# Designing a minibinder for phosphoserine phosphatase

The target is phosphoserine phosphatase from Saccharomycodaceae: MAYLTIIANNDSFDEKYLNEFLKINKLETFKQIVLSSNKAIRFELPENTDIFTQHDIQYPEDKPENLVAVVNNYNKFKPELAIFDMDSTLIYQEVIELIAFYANVEDKVKEITDRAMNNEIDFKESLTLRCSLLTGVPLETLYQEIIKKIVVTEGVPEFVKFLKGLGCKTGVISGGFEPFAKYIQQQLSLDYMKANNLVIEEGKLTGGLTGEIVDGQCKAVTLKRLAQENNIDIEKTLMVGDGGNDLLAMAAAGYGVAWNAKPAVQIQAPSRLNSKNMIDIAYIFGYNDEEIKNLI

The starting minibinder is: MYKAYPVKLKTKENFNKMAEEAKERLEVLKDYMELKLIKFTKDNTLFVHINTKPIGEKETIRRVEETVEELKKKYL

Predicted structure:
């Protein structure tokens, strides 16, 4: 049994676009399961339907895409462990870029990032090079200025509360820096946090990194370890992230979601969601507005 | 420990000379670290990238930093 969930990209469906979408996908006669009035609809897809997988979904070509459509095999998905990336996922920002702005090294940091994206250097090399440019930055005194610029992604507090209402353990595993991951852990009351350890001497960054580098492999291994330690079936785990370094963890999790990720990441991820409000993941899991409200 | 040392050279000639000499001089530390010279040729920026083994780590870092500073005095 497959389930199709469609979600309005701009708070409510464009009625004309929705009708065209239903027509092109041969869904006009299907029973609509309303998850949220004018915002989220679910369809049960019997084995004899034309829509079987995510790549079978067709979008009208004569209008910009107004909705997100997701196919999965869950009547209702109830995760028991949920792991999030931080940068561009739980928060809108890339924290290393905020620090780079303050250190006046933005252009070189961008160049290093671009080479890593082009596979010229790996993630550990990219992170190490970027950190070296931050040597001498008085992070202890700048911390308060940087956290003032951090904005939590819309719907994240609600989605975390929803997960906690389901009894789900929550965590952040970040390729970024521990002080900021700790801050976000505290703001959202997450159960687990893991991030990179910057070497600080006399209140200033030395440019060095100690301990395990949190790369894609580390994220996947950590997700599996947390599941095992808590006696959680790996099939009841959720991974949400936006980056290439989240792909292994998404694949390892029972449910992996590429959140507003670049096209290359979305192609490789087990699923994707391009929306404004992270609570929309709960609709994809099969929950309606009343169920979500009662769990928050 | 992962650490890198950025050096921006004024000329391509000095960039190439420093990269070559850094590789030669730091070779003596190969049993204590992994070394990679990462080159950004558009602006002549060289990163001396290391990942030290735990044994002798502090001394290894000291010797790398000493070497990098000596080469900066020579080629900057």
């Amino acid at each position: 049994m497959a389930y199709l969930t469609i979600i309005a990209n701009n708070d409510s469906f464009d009625e004309k676009y929705l009708n065209e979408f239903l027509k092109i996908n041969k869904l006009e006669t299907f029973k609509q399961i309303v998850l949220s009035s004018n915002k989220a609809i679910r369809f049960e897809l019997p084995e004899n339907t034309d829509i079987f997988t995510q790549h079978d979904i067709q979008y009208p070509e004569d209008k910009p895409e107004n909705l997100v459509a997701v196919v999965n095999n869950y009547n209702k998905f109830k995760p028991e462990l949920a792991i999030f990336d931080m940068d561009s996922t739980l928060i809108y920002q890339e924290v290393i870029e905020l620090i780079a702005f303050y250190a006046n090294v933005e252009d070189k940091v961008k160049e290093i990032t671009d080479r890593a994206m082009n596979n010229e250097i790996d993630f550990k090399e990219s992170l190490t090079l970027r950190c070296s440019l931050l040597t001498g930055v008085p992070l202890e005194t700048l911390y308060q200025e940087i956290i003032k610029k951090i904005v939590v992604t819309e719907g994240v507090p609600e989605f975390v509360k929803f997960l906690k209402g389901l009894g789900c353990k929550t965590g952040v595993i970040s390729g970024g820096f521990e002080p900021f991951a700790k801050y976000i852990q505290q703001q959202l009351s997450l159960d687990y946090m893991k991030a990179n350890n910057l070497v600080i001497e006399e209140g200033k960054l030395t440019g060095g990194l100690t301990g395990e580098i949190v790369d894609g492999q580390c994220k996947a291994v950590t997700l599996k370890r947390l599941a095992q330690e808590n006696n959680i079936d790996i099939e009841k785990t959720l991974m949400v992230g936006d980056g290439g370094n989240d792909l292994l963890a998404m694949a390892a999790a029972g449910y992996g979601v590429a959140w507003n990720a670049k096209p290359a990441v979305q192609i490789q991820a087990p699923s994707r969601l391009n929306s404004k409000n992270m609570i929309d993941i709960a609709y994809i899991f099969g929950y309606n507005d009343e169920e979500i409200k009662n769990l928050i | 420990m992962y650490k890198a040392y950025p050096v921006k050279l004024k000329t391509k000639e000095n960039f190439n000379k420093m990269a070559e000499e850094a590789k030669e001089r730091l070779e003596v530390l190969k049993d204590y670290m992994e070394l990679k010279l990462i080159k950004f040729t558009k602006d002549n920026t060289l990163f001396v990238h290391i990942n030290t083994k735990p044994i002798g780590e502090k001394e290894t870092i000291r010797r790398v930093e000493e070497t990098v500073e000596e080469l900066k005095k020579k080629y900057l």

Every structure and binding outcome here is computed rather than measured.

## Step 1

If Y2F/K36G/K39L were the only difference from the starting design, our first baseline, would predicted binding remain the same?

No, it would decrease sharply, and the complex cannot be modelled reliably. The swaps remove the hydroxyl of binder Tyr2, the salt bridge from Lys36 to target Glu125, and the charge of Lys39, whose backbone bonds to target Arg115. Glycine may also loosen its strand.

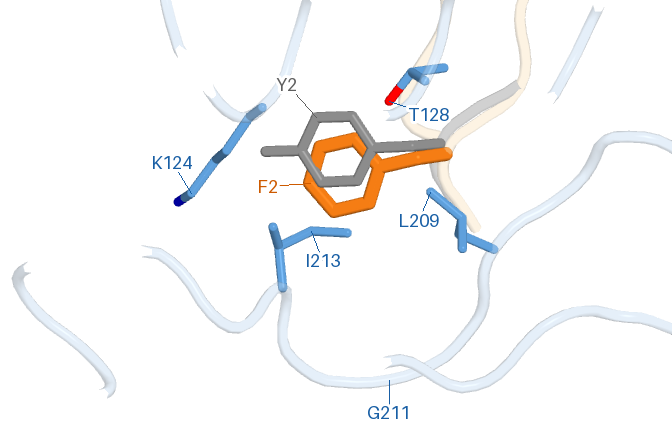
Y2F (old side chain gray, new orange) beside target Lys124, Thr128, Leu209 and Ile213 (blue). The close-ups each come from a single predicted structure, whose polar contacts are dashed; the text follows the consensus of the predictions, so the two can differ.

## Step 2

Is the Y2F/F40V variant predicted to gain or lose affinity compared with the baseline?

It loses a great deal, with no dependable placement on the target. Binder Phe40 lies against target Glu111, Ile112, Arg115 and Leu129, a span valine is probably too short to cover. Y2F may also contribute.

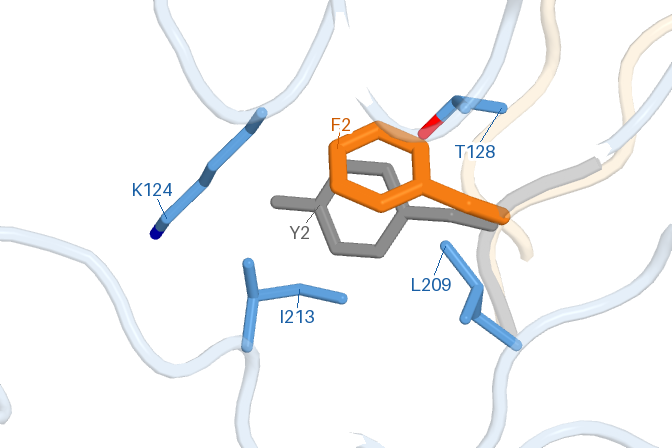
Y2F overlaid on the earlier pose, near target Lys124, Thr128, Leu209 and Ile213.

## Step 3

Does T41P/I55V compromise predicted binding relative to the baseline?

No, it is an improvement and becomes the baseline. Neither binder loop position touches the target consistently, before or after, so contacts do not explain the gain. Proline might stiffen the loop following Phe40.

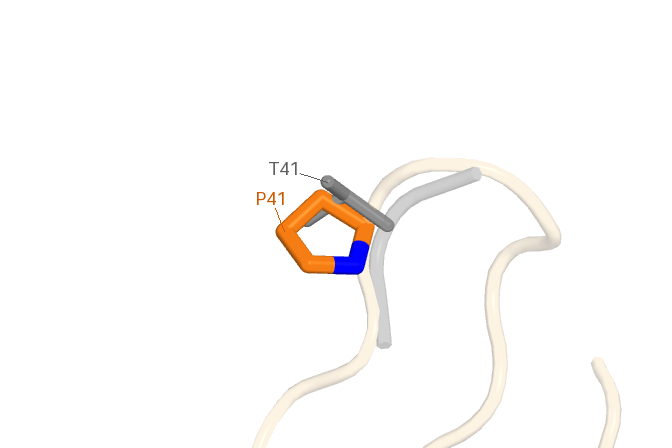
T41P, with no target residue near enough to draw.

## Step 4

What does I38M/F40Y do to the binder's predicted affinity?

It lowers it greatly, leaving the binding mode uncertain. On the binder's second strand, Ile38 and Phe40 both rest against target Leu129. Flexible methionine may fit less snugly, or tyrosine's hydroxyl may suit the greasy patch around target Ile112 and Leu129 poorly.

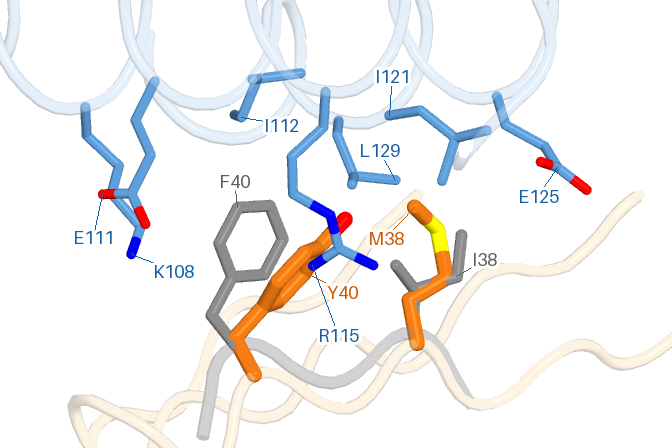
I38M/F40Y overlaid on the earlier pose, near target Ile112, Arg115, Glu125 and Leu129.

## Step 5

Is the A4S/T45E variant predicted to be a poorer binder than the baseline?

Yes, much poorer. Binder Ser4 keeps alanine's contacts with target Thr128 and Leu129, but brings a polar group against the leucine. Binder Glu45 forms salt bridges with target Lys108, which threonine merely touched, and Arg115, yet sits near the like-charged Glu111. Binder Lys39 also loses its backbone bond to Arg115. New salt bridges evidently do not guarantee a gain.

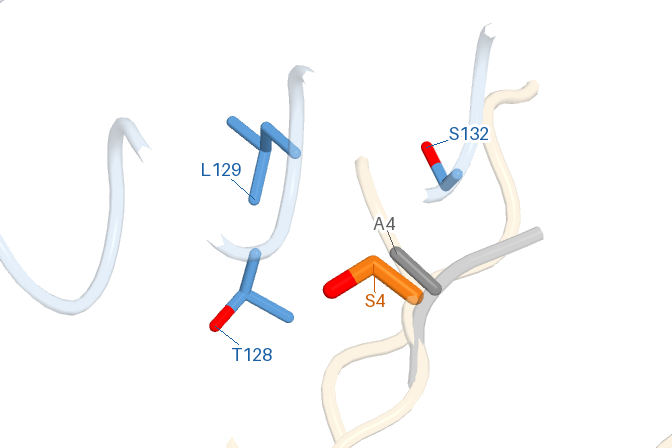
A4S beside target Thr128, Leu129 and Ser132.

## Step 6

Is the Y2R/G56N variant expected to be worse at binding than the baseline?

No, it is better, and both swaps carry forward. Binder Arg2 keeps tyrosine's backbone hydrogen bond to target Leu209 and its contacts with Thr128 and Ile213. It also touches target Lys124 despite their shared charge. Its long side chain may stand in for the ring, though the gain could come from Asn56, in a binder loop without lasting target contact.

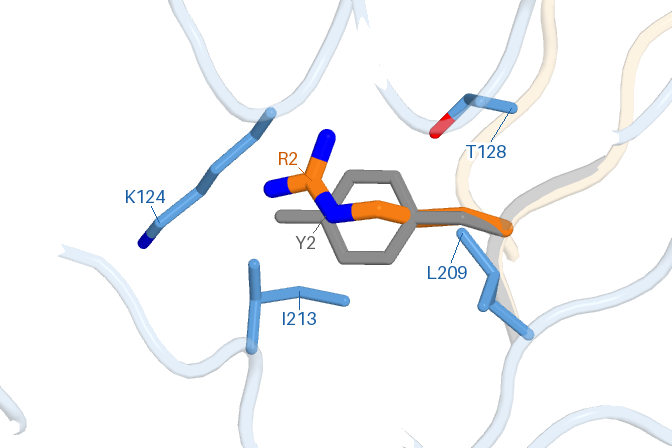
Y2R among target Lys124, Thr128, Leu209 and Ile213.

## Step 7

If R2Y/E20D were the only difference from the baseline, would predicted binding remain the same?

No, it would decrease. Binder Tyr2 meets the same target residues as arginine and removes the like-charge pairing with Lys124, so contacts do not account for the loss. Position 20 makes no regular target contact, but aspartate favors helices less than glutamate and may weaken the binder's first helix.

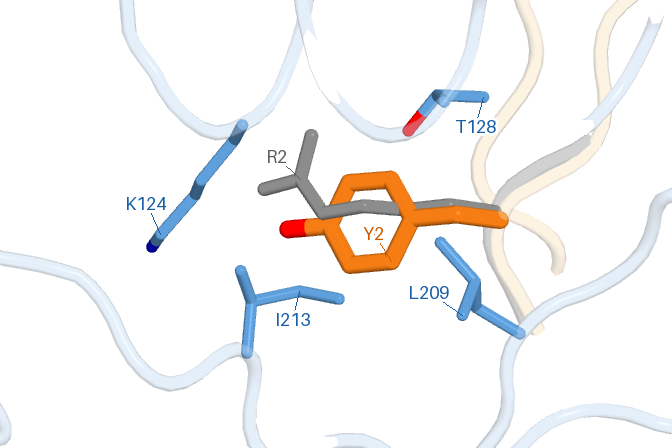
R2Y beside target Lys124, Thr128, Leu209 and Ile213.

## Step 8

Is the K36S/F47I variant predicted to gain or lose affinity compared with the baseline?

It loses heavily. Binder Ser36 only grazes target Glu125, giving up the salt bridge. On the binder's third strand, Ile47 retains target Leu129 and Leu133 but misses Lys108 and Ile112, which phenylalanine reached. Binder Arg2 finds target Asp122 but loses its backbone bond to Leu209. Both shorter side chains plausibly weaken the fit.

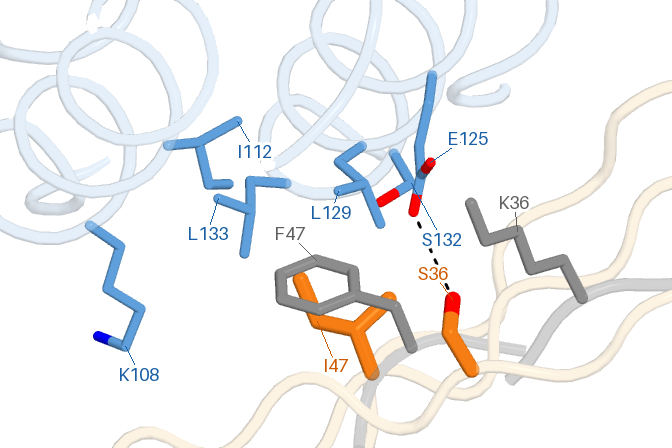
K36S/F47I with target Lys108, Ile112, Glu125, Leu129 and Leu133.

## Step 9

Does K36V/F47Y compromise predicted binding relative to the baseline?

Yes, severely, and no trustworthy complex emerges. Binder Val36 cannot supply lysine's charge to target Glu125, while Tyr47 adds a hydroxyl to a ring that sat among target Ile112, Leu129 and Leu133. Either could be responsible.

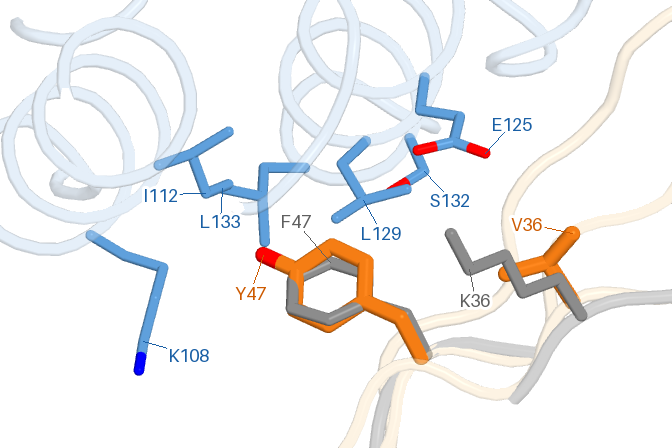
K36V/F47Y overlaid on the earlier pose, near target Ile112, Glu125, Leu129 and Leu133.

## Step 10

What does R2Y/N16D/H49Y do to the binder's predicted affinity?

It raises it, and this variant becomes the baseline. Binder Tyr49 meets target Glu125, Thr128 and Leu129 as histidine did, and its larger ring may cover them better. Binder Tyr2 sheds the charge near target Lys124 and now rests against Leu209 as well as bonding to it. Asp16, in the binder's first helix, has no persistent target contact. Since R2Y also appeared in the loss at step 7, the accompanying swaps seem to matter.

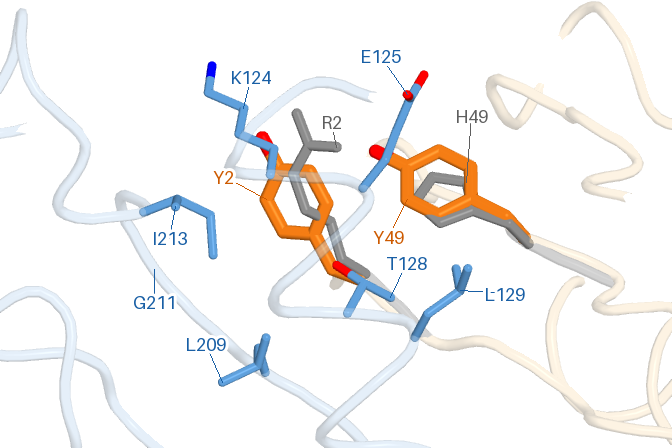
R2Y/H49Y with target Lys124, Glu125, Thr128, Leu129, Leu209 and Ile213.

## Step 11

Is the Y2I/D43E variant predicted to be a poorer binder than the baseline?

Yes, far poorer. Binder Ile2 keeps the backbone bond to target Leu209 but no longer nestles against that residue. In a binder loop, Glu43 loses aspartate's salt bridge to target Lys108 and touches the like-charged Glu111, probably keeping the repulsion without the attraction. Binder Tyr49 also loses target Leu129.

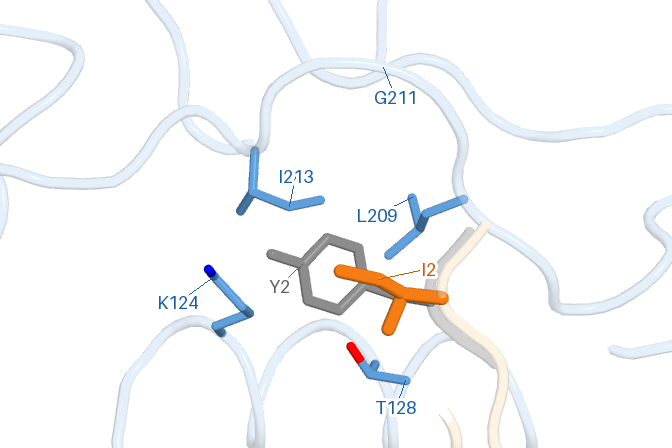
Y2I beside target Lys124, Thr128, Leu209 and Ile213.

## Step 12

Is the Y2Q/F40Y variant expected to be worse at binding than the baseline?

Yes, much worse. Binder Gln2 hydrogen-bonds to target Thr128 and keeps its backbone bond, but gives up tyrosine's packing against Lys124 and Leu209. Binder Tyr40 hydrogen-bonds to target Glu111 and touches Lys108, leaving Ile112, Arg115 and Leu129. The new polar links apparently cannot repay the lost nonpolar contact.

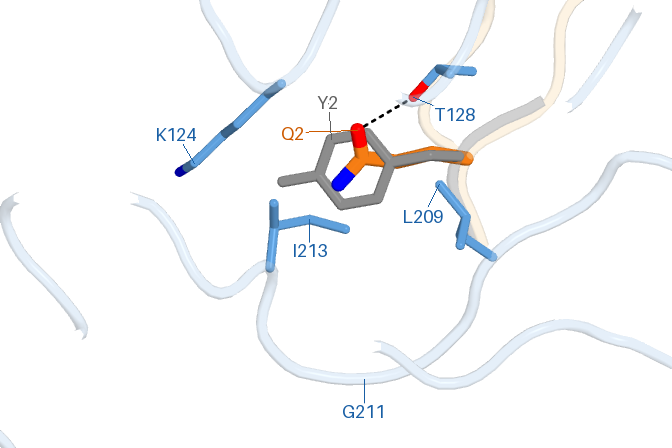
Y2Q beside target Lys124, Thr128, Leu209 and Ile213.

## Step 13

If K39H/F40S/F47V were the only difference from the baseline, would predicted binding remain the same?

No, it would decrease steeply. Binder His39 and Ser40 only brush target Arg115, so the backbone bond from position 39 and the broad contact of Phe40 are gone. Binder Val47 holds target Leu129 but loses Ile112 and Leu133. Removing both rings likely leaves this hydrophobic patch poorly covered.

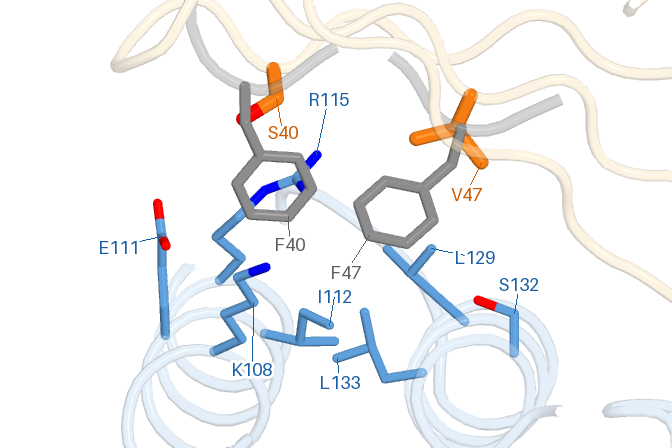
F40S/F47V with target Glu111, Ile112, Arg115, Leu129 and Leu133.

## Step 14

Is the P6R/Y49F variant predicted to gain or lose affinity compared with the baseline?

It loses affinity. On the binder's first strand, Arg6 trades proline's contact with target Leu133 for a place beside the like-charged Lys108, and binder Lys39 loses its bond to target Arg115. Binder Phe49 keeps tyrosine's contacts, making arginine the likelier cause.

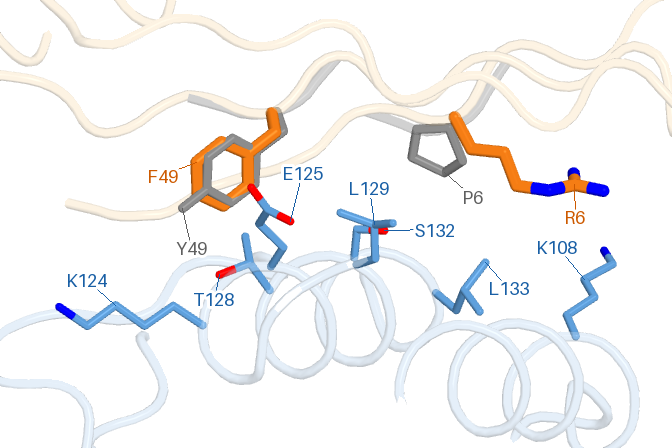
P6R/Y49F with target Lys108, Glu125, Thr128, Leu129 and Leu133.

## Step 15

Does N14A/E27D/Y49F compromise predicted binding relative to the baseline?

No, it roughly matches it, and the baseline stays. Binder helix positions 14 and 27 have no sustained target contact, while Phe49 still covers target Glu125, Thr128 and Leu129. This suggests the hydroxyl is dispensable and adds to the suspicion of P6R in step 14.

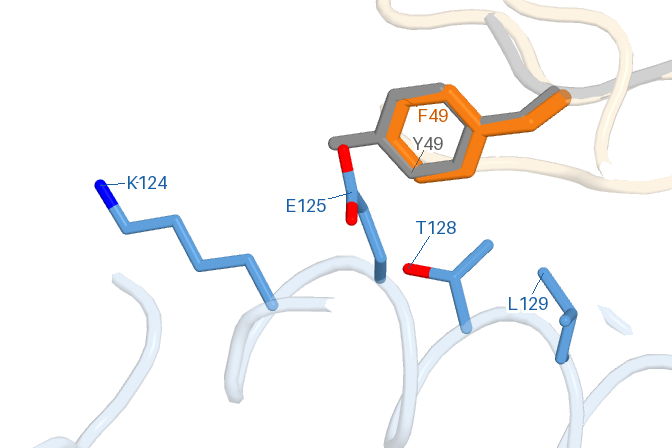
Y49F against target Lys124, Glu125, Thr128 and Leu129.

## What this target wants from a binder

The best design comes from step 10 and is predicted to bind far better than the start, with a confidently modelled interface. It carries N16D/T41P/H49Y/I55V/G56N: MYKAYPVKLKTKENFDKMAEEAKERLEVLKDYMELKLIKFPKDNTLFVYINTKPVNEKETIRRVEETVEELKKKYL

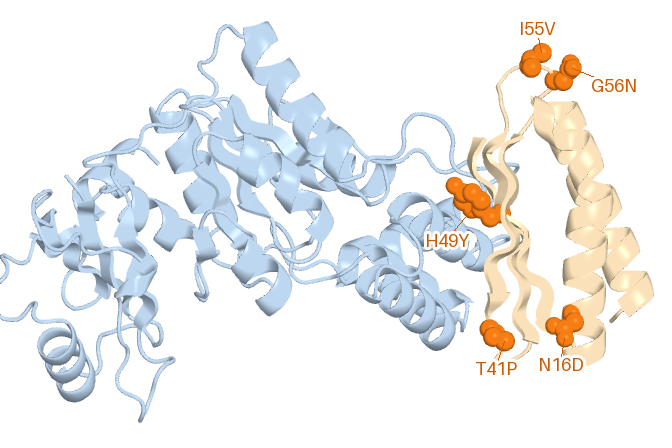
The final complex, target pale blue and binder pale orange, with side chains that differ from the start as orange spheres.

The predictions favor a nonpolar strand face over target Ile112, Leu129 and Leu133. Binder Phe40 and Phe47 cover this patch, supported by Ala4, Pro6 and Ile38, while tyrosine or phenylalanine at position 49 spans target Glu125, Thr128 and Leu129. Binder position 2 bonds through its backbone to target Leu209 and seems to want a large side chain, either tyrosine or arginine. Around the edge, the predictions favor binder Lys36 paired with target Glu125, Asp43 paired with target Lys108, and the backbone of Lys39 bonded to target Arg115.

They disfavor shrinking either phenylalanine or adding a hydroxyl to it, removing the charge at binder position 36, placing glutamate near target Glu111, and putting arginine at binder position 6. Because the swaps always came in groups, these preferences are inferences, and no single swap is established as the cause of a gain or loss.